Client: Which surface of the target does this nanobody cover?

Consultant: A largely helical face of a bacterial selenocysteine-containing oxidoreductase, where hydrophobic side chains lie among a few polar and charged ones. The structures and binding outcomes are all predictions, with no experimental data behind them.

Client: Here is the target sequence: MERRLFFLINMAQRKMFRYVDSACEAELGFSVTQVAALLFIARHEGGLQKDLGAALALNKPAVTGLCGRMEQNGLIERRPCEQDGRASRLYLTPQGKAVLPRVMPLLTRMNASLAADFSDEELDVVVRFLNKVMDNFA

And here is the starting nanobody: QVQLQESGGGLVQAGGSLRLSCAASGTISSFELMGWYRQAPGKEREFVATIFKNGLAIYADSVKGRFTISRDNAKNTVYLQMNSLKPEDTAVYYCAVNGGFLFGLLYWGQGTQVTVSS

In silico complex, binder last:
């Protein structure tokens, strides 16, 4: 049994990301990054594109490319920010909102698979540990 | 650690209405998503509705137009108004809340039975 925690966290993240991205593509037709962006924009309609980039840990070219593809696919609308014409504000289109009901069951299933075979107490320890890791390396 | 207390279930005739509520308590002070799932006997648990902290509501197609989800952020409470109930709505209804962002609902209630007779 592997006990090197840094290695375990890194490998678990890579395996989980690949699995979730494959499921998102197969069931929704979108990458997991596009799904994450839809959920962020749903919470923050009218928010700045740079804030989406920060939330997803994407640099400026990457978040610009992501938003461009999502707009081309009719999922979001970008509007110029009146205070800074170089900044963009992000909104969901009706088509983008229509994706969300299909996203929620998928994410719930993925989380249920992760939590299987563990008690709530055990999962609380895991949650506390992972949040501590994120705080330590912030 | 989150504790969820559902209420409002019961027996109702087709065409009737029920209002479910779920109060969340514990060390988490706010939730990005609060929602409802249901499970009929012999079936998998299915999504019903969820509501974001900002008030955006998402509904399953089977309940859209008949059910209304709402929340009171100050009370950490989510509500489901169920109108025009059908026998197909019979299930155990589970409250679900998420303190995170991306990966679904983390905490579940014990469930409340809703039975719709014809």
């Amino acid at each position: 049994m592997e006990r090197r925690l840094f290695f375990l966290i890194n490998m678990a993240q890579r395996k989980m990301f690949r699995y979730v991205d494959s499921a998102c593509e197969a069931e929704l037709g979108f990458s997991v990054t596009q799904v994450a962006a839809l959920l962020f924009i749903a919470r923050h309609e009218g928010g700045l594109q740079k804030d989406l980039g920060a939330a997803l840990a994407l640099n400026k070219p990457a978040v610009t490319g992501l938003c461009g593809r999502m707009e081309q696919n009719g999922l979001i609308e970008r509007r110029p920010c009146e205070q800074d014409g170089r900044a963009s504000r992000l909104y969901l289109t009706p088509q983008g909102k229509a994706v969300l009901p299909r996203v929620m069951p998928l994410l719930t299933r993925m989380n249920a698979s992760l939590a299987a075979d563990f008690s709530d107490e055990e999962l609380d320890v895991v949650v506390r540990f992972l949040n501590k890791v994120m705080d330590n390396f912030a | 650690q989150v504790q969820l207390q559902e209420s409002g279930g019961g027996l109702v005739q087709a065409g009737g209405s029920l209002r479910l509520s779920c109060a969340a308590s514990g060390t988490i002070s706010s939730f990005e998503l609060m929602g409802w799932y249901r499970q009929a006997p012999g079936k998998e648990r299915e999504f019903v509705a969820t509501i974001f902290k900002n008030g955006l509501a998402i509904y399953a197609d089977s309940v859209k137009g008949r059910f209304t989800i709402s929340r009171d952020n100050a009370k950490n409470t989510v509500y489901l108004q169920m109108n025009s109930l059908k026998p197909e709505d019979t299930a155990v209804y589970y409250c679900a809340v998420n303190g995170g962002f991306l990966f679904g609902l983390l905490y579940w209630g014990q469930g409340t039975q809703v039975t719709v007779s014809s």

Each variant is built on the best design so far, the parent. Is it true that Glu32Asp + Leu106Met would leave binding unaffected?

Consultant: No, predicted binding rises, and this becomes the parent. In CDR1, the shorter Asp32 keeps glutamate's salt bridge to target Arg43. In CDR3, Leu106 has no steady partner, whereas the flexible Met106 lies against target Thr108 and Asn111. That new contact may explain the gain, but neither substitution is tested alone.

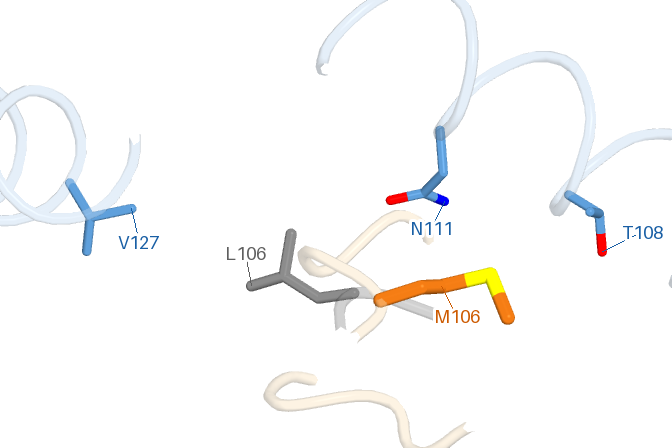
Leu106Met near target Thr108, Asn111 and Val127, with the old side chain gray, the new one orange and target residues blue. Here and below, any dashes link polar atoms that lie close in one sampled model; the text counts only contacts that most of the models share.

Client: Following Asn98Leu, how does the binder compare with the parent?

Consultant: It is predicted to bind better, so Leu98 is kept. Asn98 in CDR3 makes no stable contact, and leucine only grazes target Leu107. A nonpolar side chain may suit that hydrophobic neighbor better than an amide, though so light a contact hardly explains the result.

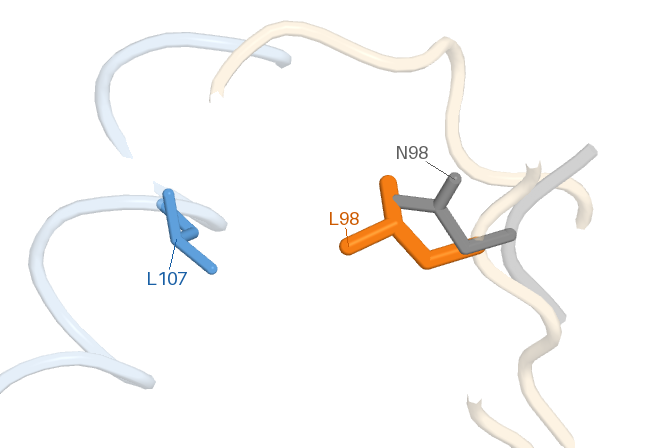
Asn98Leu beside target Leu107.

Client: How should Leu105Val be ranked against the parent?

Consultant: Below it in predicted binding, so Leu105 stays. This CDR3 leucine brushes target Asn111 and Val127, which the shorter valine misses. Binder Phe103 also trades target Val20 and Met110 for Leu39, suggesting that valine, which branches close to the backbone, disturbs the loop.

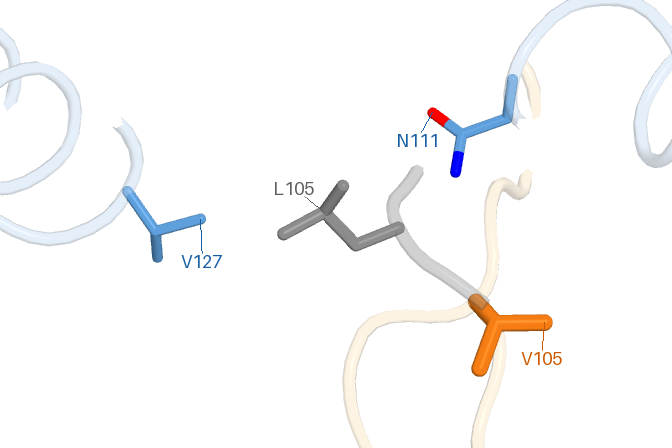
Leu105Val with target Asn111 and Val127.

Client: Does Leu102Phe + Met106Asn reduce the binder's affinity?

Consultant: No, it raises the predicted affinity, and both are carried forward. In CDR3, Leu102 only skims the target, while Phe102 settles among target Val20, Cys24, Val32, Val35, Leu106, Leu107 and Met110, apparently filling a hydrophobic pocket. Met106 rests on target Thr108 and Asn111, with a backbone hydrogen bond to the latter; the polar Asn106 hydrogen-bonds to both Asn111 and the Thr108 backbone. Either substitution could drive the gain, which comes despite binder Asp32 losing its salt bridge.

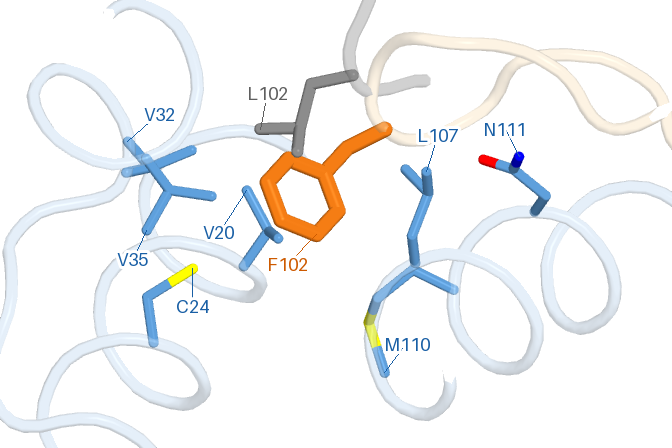
Leu102Phe among target Val20, Cys24, Val32, Val35, Leu107, Met110 and Asn111.

Client: Pick the word for binding with Ser30Asp + Asn106Leu: stronger or weaker?

Consultant: Weaker, by a wide predicted margin, so neither is kept. Ser30 in CDR1 hydrogen-bonds to target Arg43, but Asp30 finds no steady partner despite its complementary charge. Binder Leu106 still touches target Thr108 and Asn111, without an amide to bond to them, and Phe102 loses part of its pocket contact. Lost hydrogen bonds at either position could be responsible.

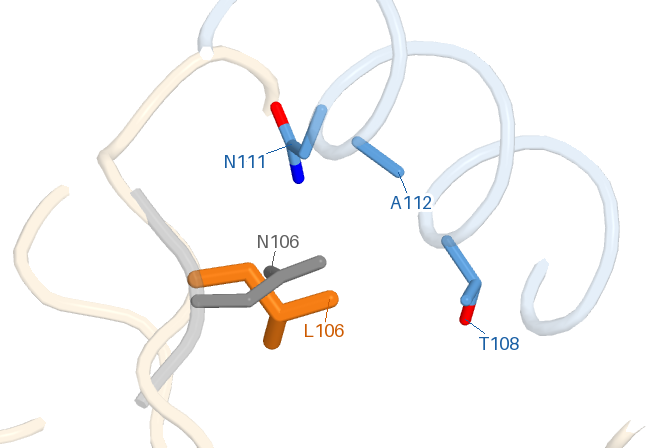
Asn106Leu beside target Thr108, Asn111 and Ala112.

Client: Would Gly104His leave binding unaffected?

Consultant: No, computed binding drops sharply, and Gly104 stays. Both residues make a backbone hydrogen bond from CDR3 to target Asn111, but with histidine the nanobody shifts: its Ile58 leaves target Met104, and its Phe102 leaves target Val20. The loop probably needs glycine's small size or backbone freedom here.

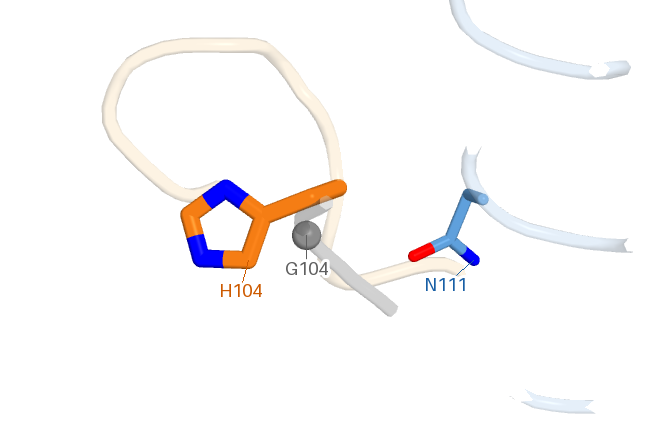
Gly104His next to target Asn111.

Client: With Leu56Phe, how does the binder compare with the parent?

Consultant: It is expected to bind better, and becomes the parent. Leu56 in CDR2 contacts only target Ala42. Phenylalanine also reaches target Leu92, Lys97 and Leu100, so its broad ring plausibly buries more nonpolar surface, to which the hydrocarbon stem of a lysine can contribute. Binder Asp32 also regains its salt bridge.

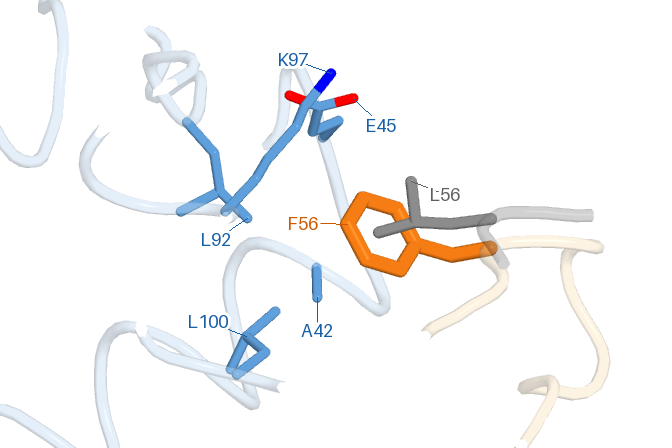
Leu56Phe with target Ala42, Glu45, Leu92, Lys97 and Leu100.

Client: Where does Phe56Trp + Gly100Asp rank?

Consultant: Far below the parent in predicted binding, so it is dropped. Trp56 keeps most of phenylalanine's partners but loses target Leu92. In CDR3, Gly100 lightly touches target Leu39 and Leu107, whereas Asp100 makes a backbone hydrogen bond to target Arg43. The larger ring may fit poorly, or a carboxylate may be costly near those leucines; this pair cannot tell us which.

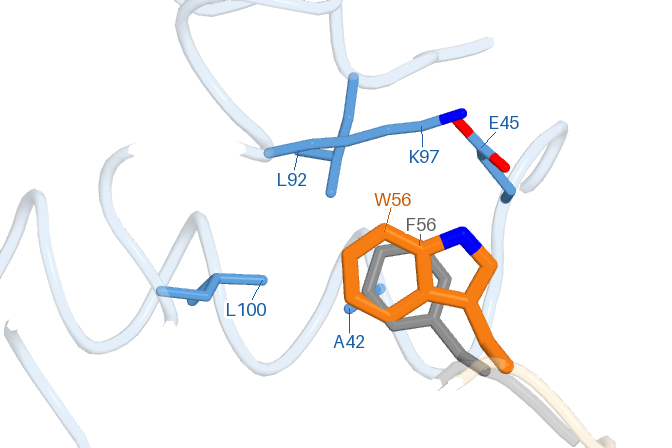
Phe56Trp with target Ala42, Glu45, Leu92, Lys97 and Leu100.

Client: Does Leu33Trp reduce affinity for the target?

Consultant: No, modelled affinity is about the same, and the parent stands. Leu33 in CDR1 just reaches target Met104, while tryptophan spreads over target Leu39, Arg43, Met104 and Leu107. However, framework Tyr37 loses its hydrogen bond to the target's Met104 backbone, which may offset the extra packing.

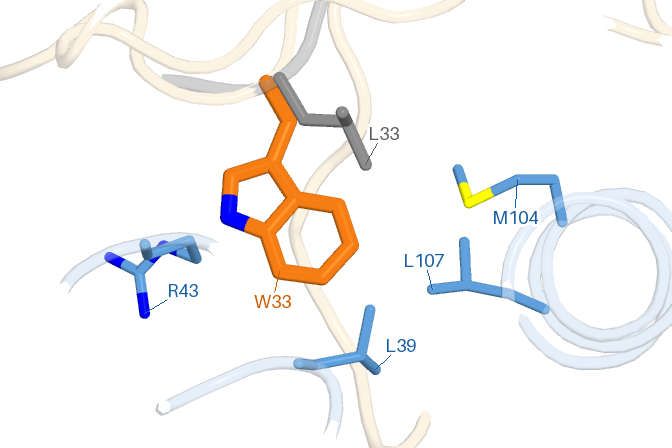
Leu33Trp among target Leu39, Arg43, Met104 and Leu107.

Client: And Asn106Leu alone: stronger or weaker?

Consultant: Much weaker in the prediction, so Asn106 stays. Leucine rests against target Thr108 but gives up the hydrogen bonds to that residue's backbone and to target Asn111. This substitution is therefore damaging even without Ser30Asp, which suggests that polar pairing matters more here than hydrophobic contact.

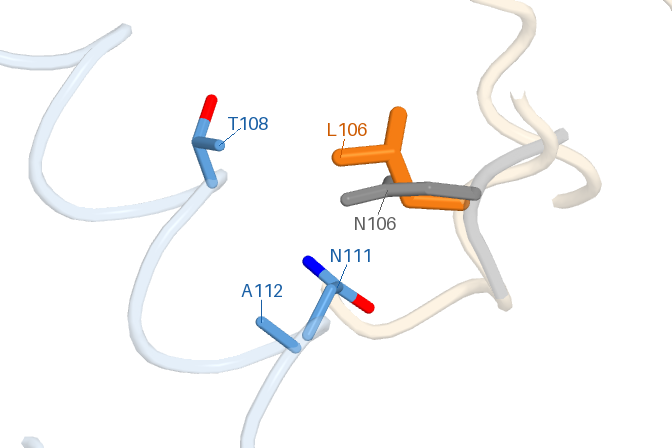
Asn106Leu near target Thr108, Asn111 and Ala112.

Client: Is it true that Phe52Met + Gly100Lys would leave binding as it is?

Consultant: Yes, predicted binding is essentially unaffected, and the parent is retained. Met52 in CDR2 covers target Ala42 and Arg43 as phenylalanine does, so a ring seems dispensable there. Lys100 exchanges glycine's faint contacts for a backbone hydrogen bond to target Arg43. At least in this pairing, binder position 100 accepts a long, charged side chain.

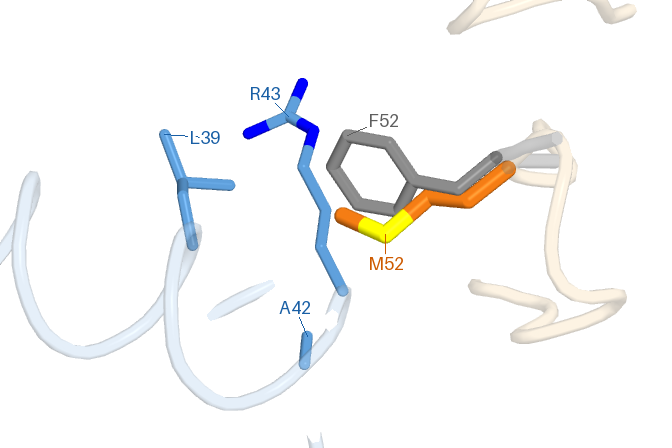
Phe52Met beside target Leu39, Ala42 and Arg43.

Client: Following Ile58Leu, how does binding compare?

Consultant: It is predicted to be far worse, so Ile58 stays. Both isomers sit in CDR2 against target Leu100, Pro101 and Met104, so the local contacts don't explain the drop. Elsewhere, binder Gln1 loses its hydrogen bond to target Asp124, and binder Leu105 leaves target Leu123. Perhaps the altered branching changes how the nanobody is seated.

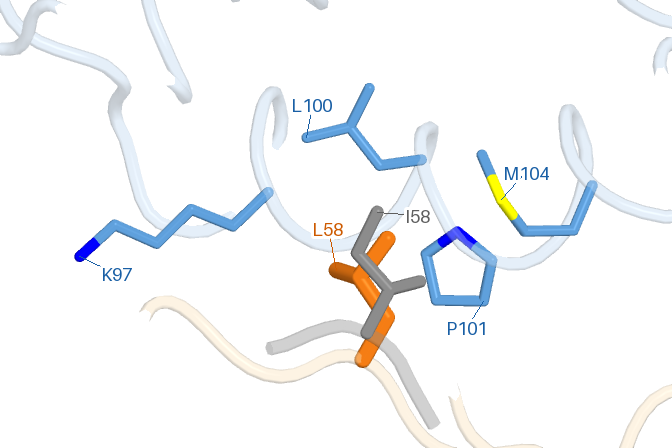
Ile58Leu with target Lys97, Leu100, Pro101 and Met104.

Client: How should Phe56Leu + Phe102Tyr be ranked?

Consultant: Below the parent in computed binding, and both phenylalanines stay. Binder Leu56 retreats to target Ala42 alone, while Tyr102 keeps only Val20 and Val32 of the target pocket. Tyrosine's hydroxyl may be hard to bury there, but the variant also undoes the helpful Leu56Phe, so the blame cannot be assigned.

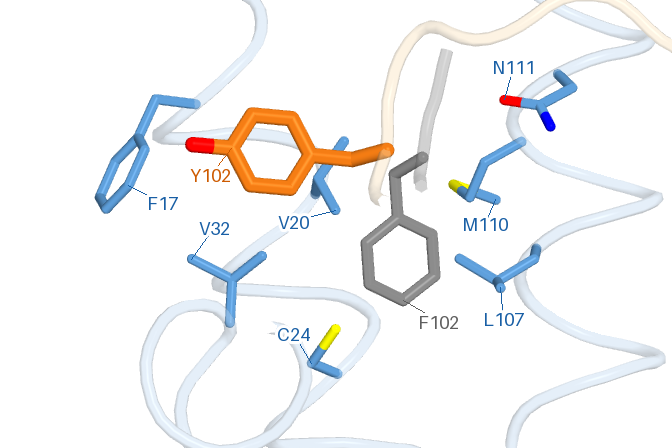
Phe102Tyr with target Phe17, Val20, Cys24, Val32, Leu107, Met110 and Asn111.

Client: Does Gly99Thr lower the affinity?

Consultant: No, it leaves expected affinity about level, and the parent is unchanged. Gly99 in CDR3 grazes target Leu107 and Asn111, and threonine grazes only Asn111. Binder Asp32 loses its salt bridge while new packing appears elsewhere. There seems to be room for threonine, but little for it to grip.

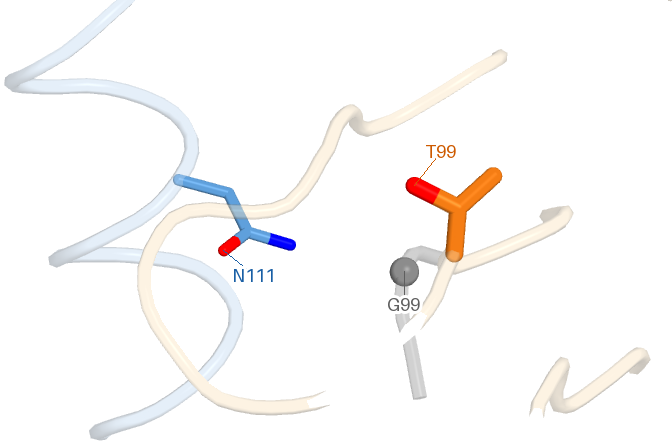
Gly99Thr near target Asn111.

Client: Which word fits Gly100Val + Phe102Lys: stronger or weaker?

Consultant: Weaker, with a large predicted loss, so neither is adopted. Val100 makes firmer contact with target Leu39 than glycine does, but Lys102 holds none of phenylalanine's pocket contacts. Neighboring binder Phe103 also loses target Met16 and its backbone hydrogen bond to target Asn111. Burying a charge is costly, so the vacated pocket is a likely cause, though valine may contribute.

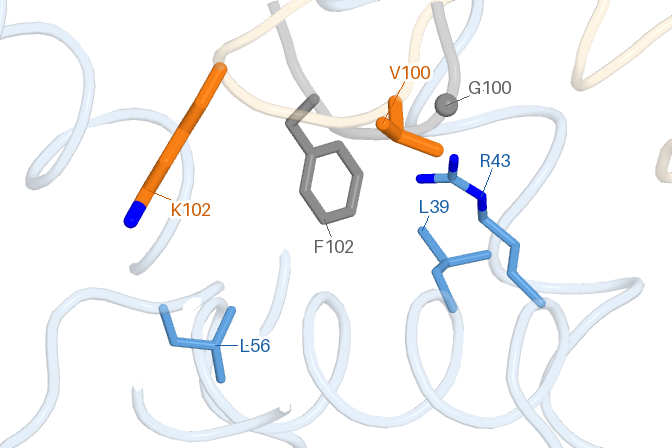
Gly100Val + Phe102Lys with target Leu39, Arg43 and Leu56, the old binder laid onto the new pose.

Client: Would binding be unaffected by Phe56Ser?

Consultant: No, predicted binding falls steeply, and Phe56 is retained. The small, polar serine makes no lasting contact where the ring covers target Ala42, Leu92, Lys97 and Leu100. Binder Gln1 and Tyr37 lose hydrogen bonds too. As a single substitution, this supports the idea that covering that patch helps anchor CDR2.

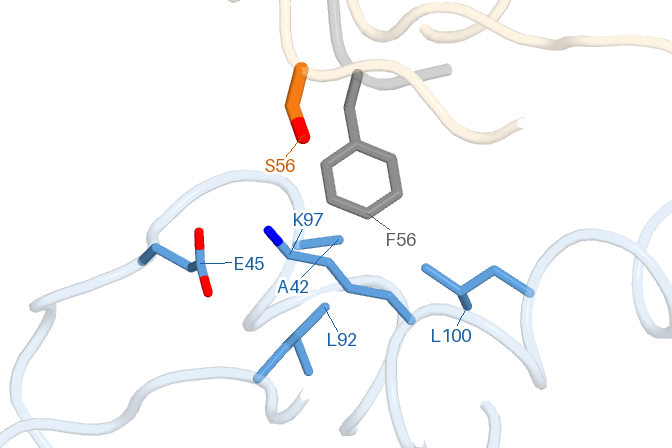
Phe56Ser with target Ala42, Glu45, Leu92, Lys97 and Leu100.

Client: How does Phe56Leu + Ile58Pro compare with the parent?

Consultant: It is modelled to bind comparably, and does not replace it. Pro58 keeps isoleucine's contacts with target Leu100 and Pro101 but loses Met104. Binder Leu56 misses target Leu92, yet here reaches Lys97 and Leu100 as well as Ala42. Proline may reshape the backbone so that leucine sits closer, although it is not tested alone.

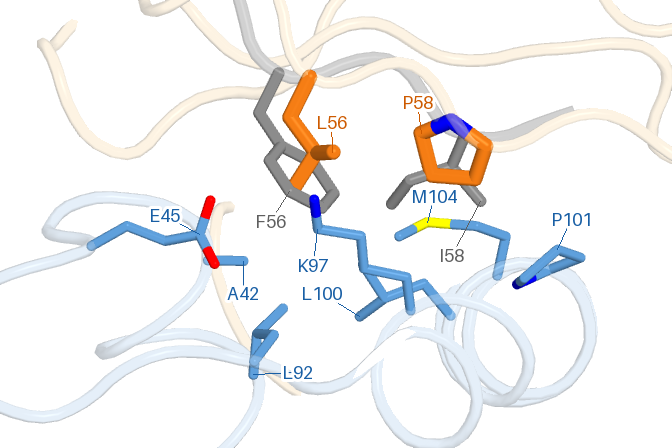
Phe56Leu + Ile58Pro with target Ala42, Leu92, Lys97, Leu100, Pro101 and Met104.

Client: Where should Asn54Tyr + Gly104Arg be ranked?

Consultant: Far below the parent in predicted binding, so both are discarded. Asn54 in CDR2 hydrogen-bonds to the backbone of target Ala42 and Arg43, while the bulky Tyr54 has no steady partner. Arg104 keeps glycine's backbone bond to target Asn111, but so does the damaging histidine. Lost CDR2 bonds, strain in CDR3 or both could account for it.

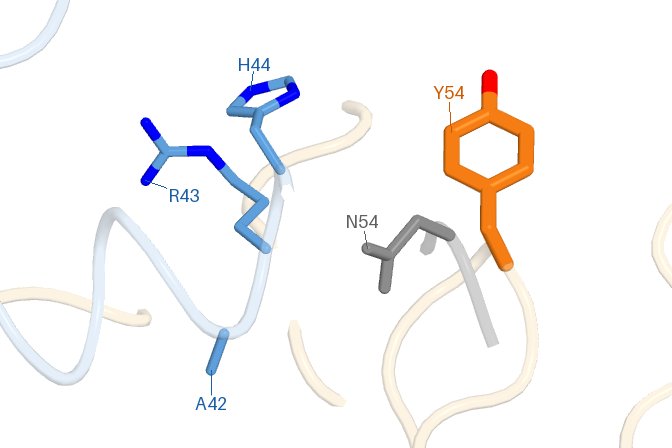
Asn54Tyr beside target Ala42, Arg43 and His44.

Client: Which design comes out best overall?

Consultant: The one carrying Glu32Asp + Leu56Phe + Asn98Leu + Leu102Phe + Leu106Asn. It is predicted to bind far better than the start, and its interface is modelled with confidence.

Its sequence is: QVQLQESGGGLVQAGGSLRLSCAASGTISSFDLMGWYRQAPGKEREFVATIFKNGFAIYADSVKGRFTISRDNAKNTVYLQMNSLKPEDTAVYYCAVLGGFFFGLNYWGQGTQVTVSS

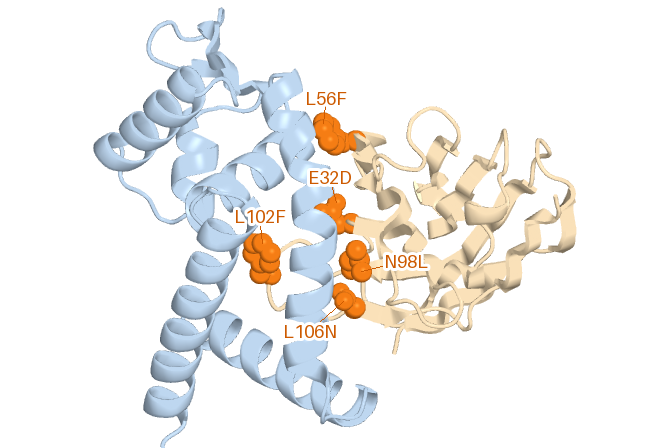
The whole final complex, with the target pale blue, the binder pale orange and side chains that differ from the start as orange spheres.

Client: So what does this target want from a binder?

Consultant: The predictions favor hydrophobic anchors in two places. Binder Phe102 fills the pocket around target Val20, Val32 and Met110, with binder Phe103 alongside, and binder Phe56 covers target Ala42, Leu92, Lys97 and Leu100. The case for Phe56 is more direct, since position 102 only ever changes with a partner. Leucine is also preferred to asparagine at binder position 98.

Around those anchors, they favor compact hydrogen-bonding residues: binder Asn106 against target Thr108 and Asn111, and probably binder Asn54 against the backbone of target Ala42 and Arg43. Shape seems to count too, with glycine preferred at binder position 104, leucine over valine at 105 and isoleucine over leucine at 58.

On the binder, they argue against a small polar residue at 56, leucine at 106, bulk at 104 and, less certainly, a hydroxyl or charge at 102. Positions 33, 52, 99 and 100 tolerate some changes without a predicted gain, so added contact alone is not enough. The favored designs cover the target's hydrophobic patches while keeping the neighboring hydrogen bonds intact.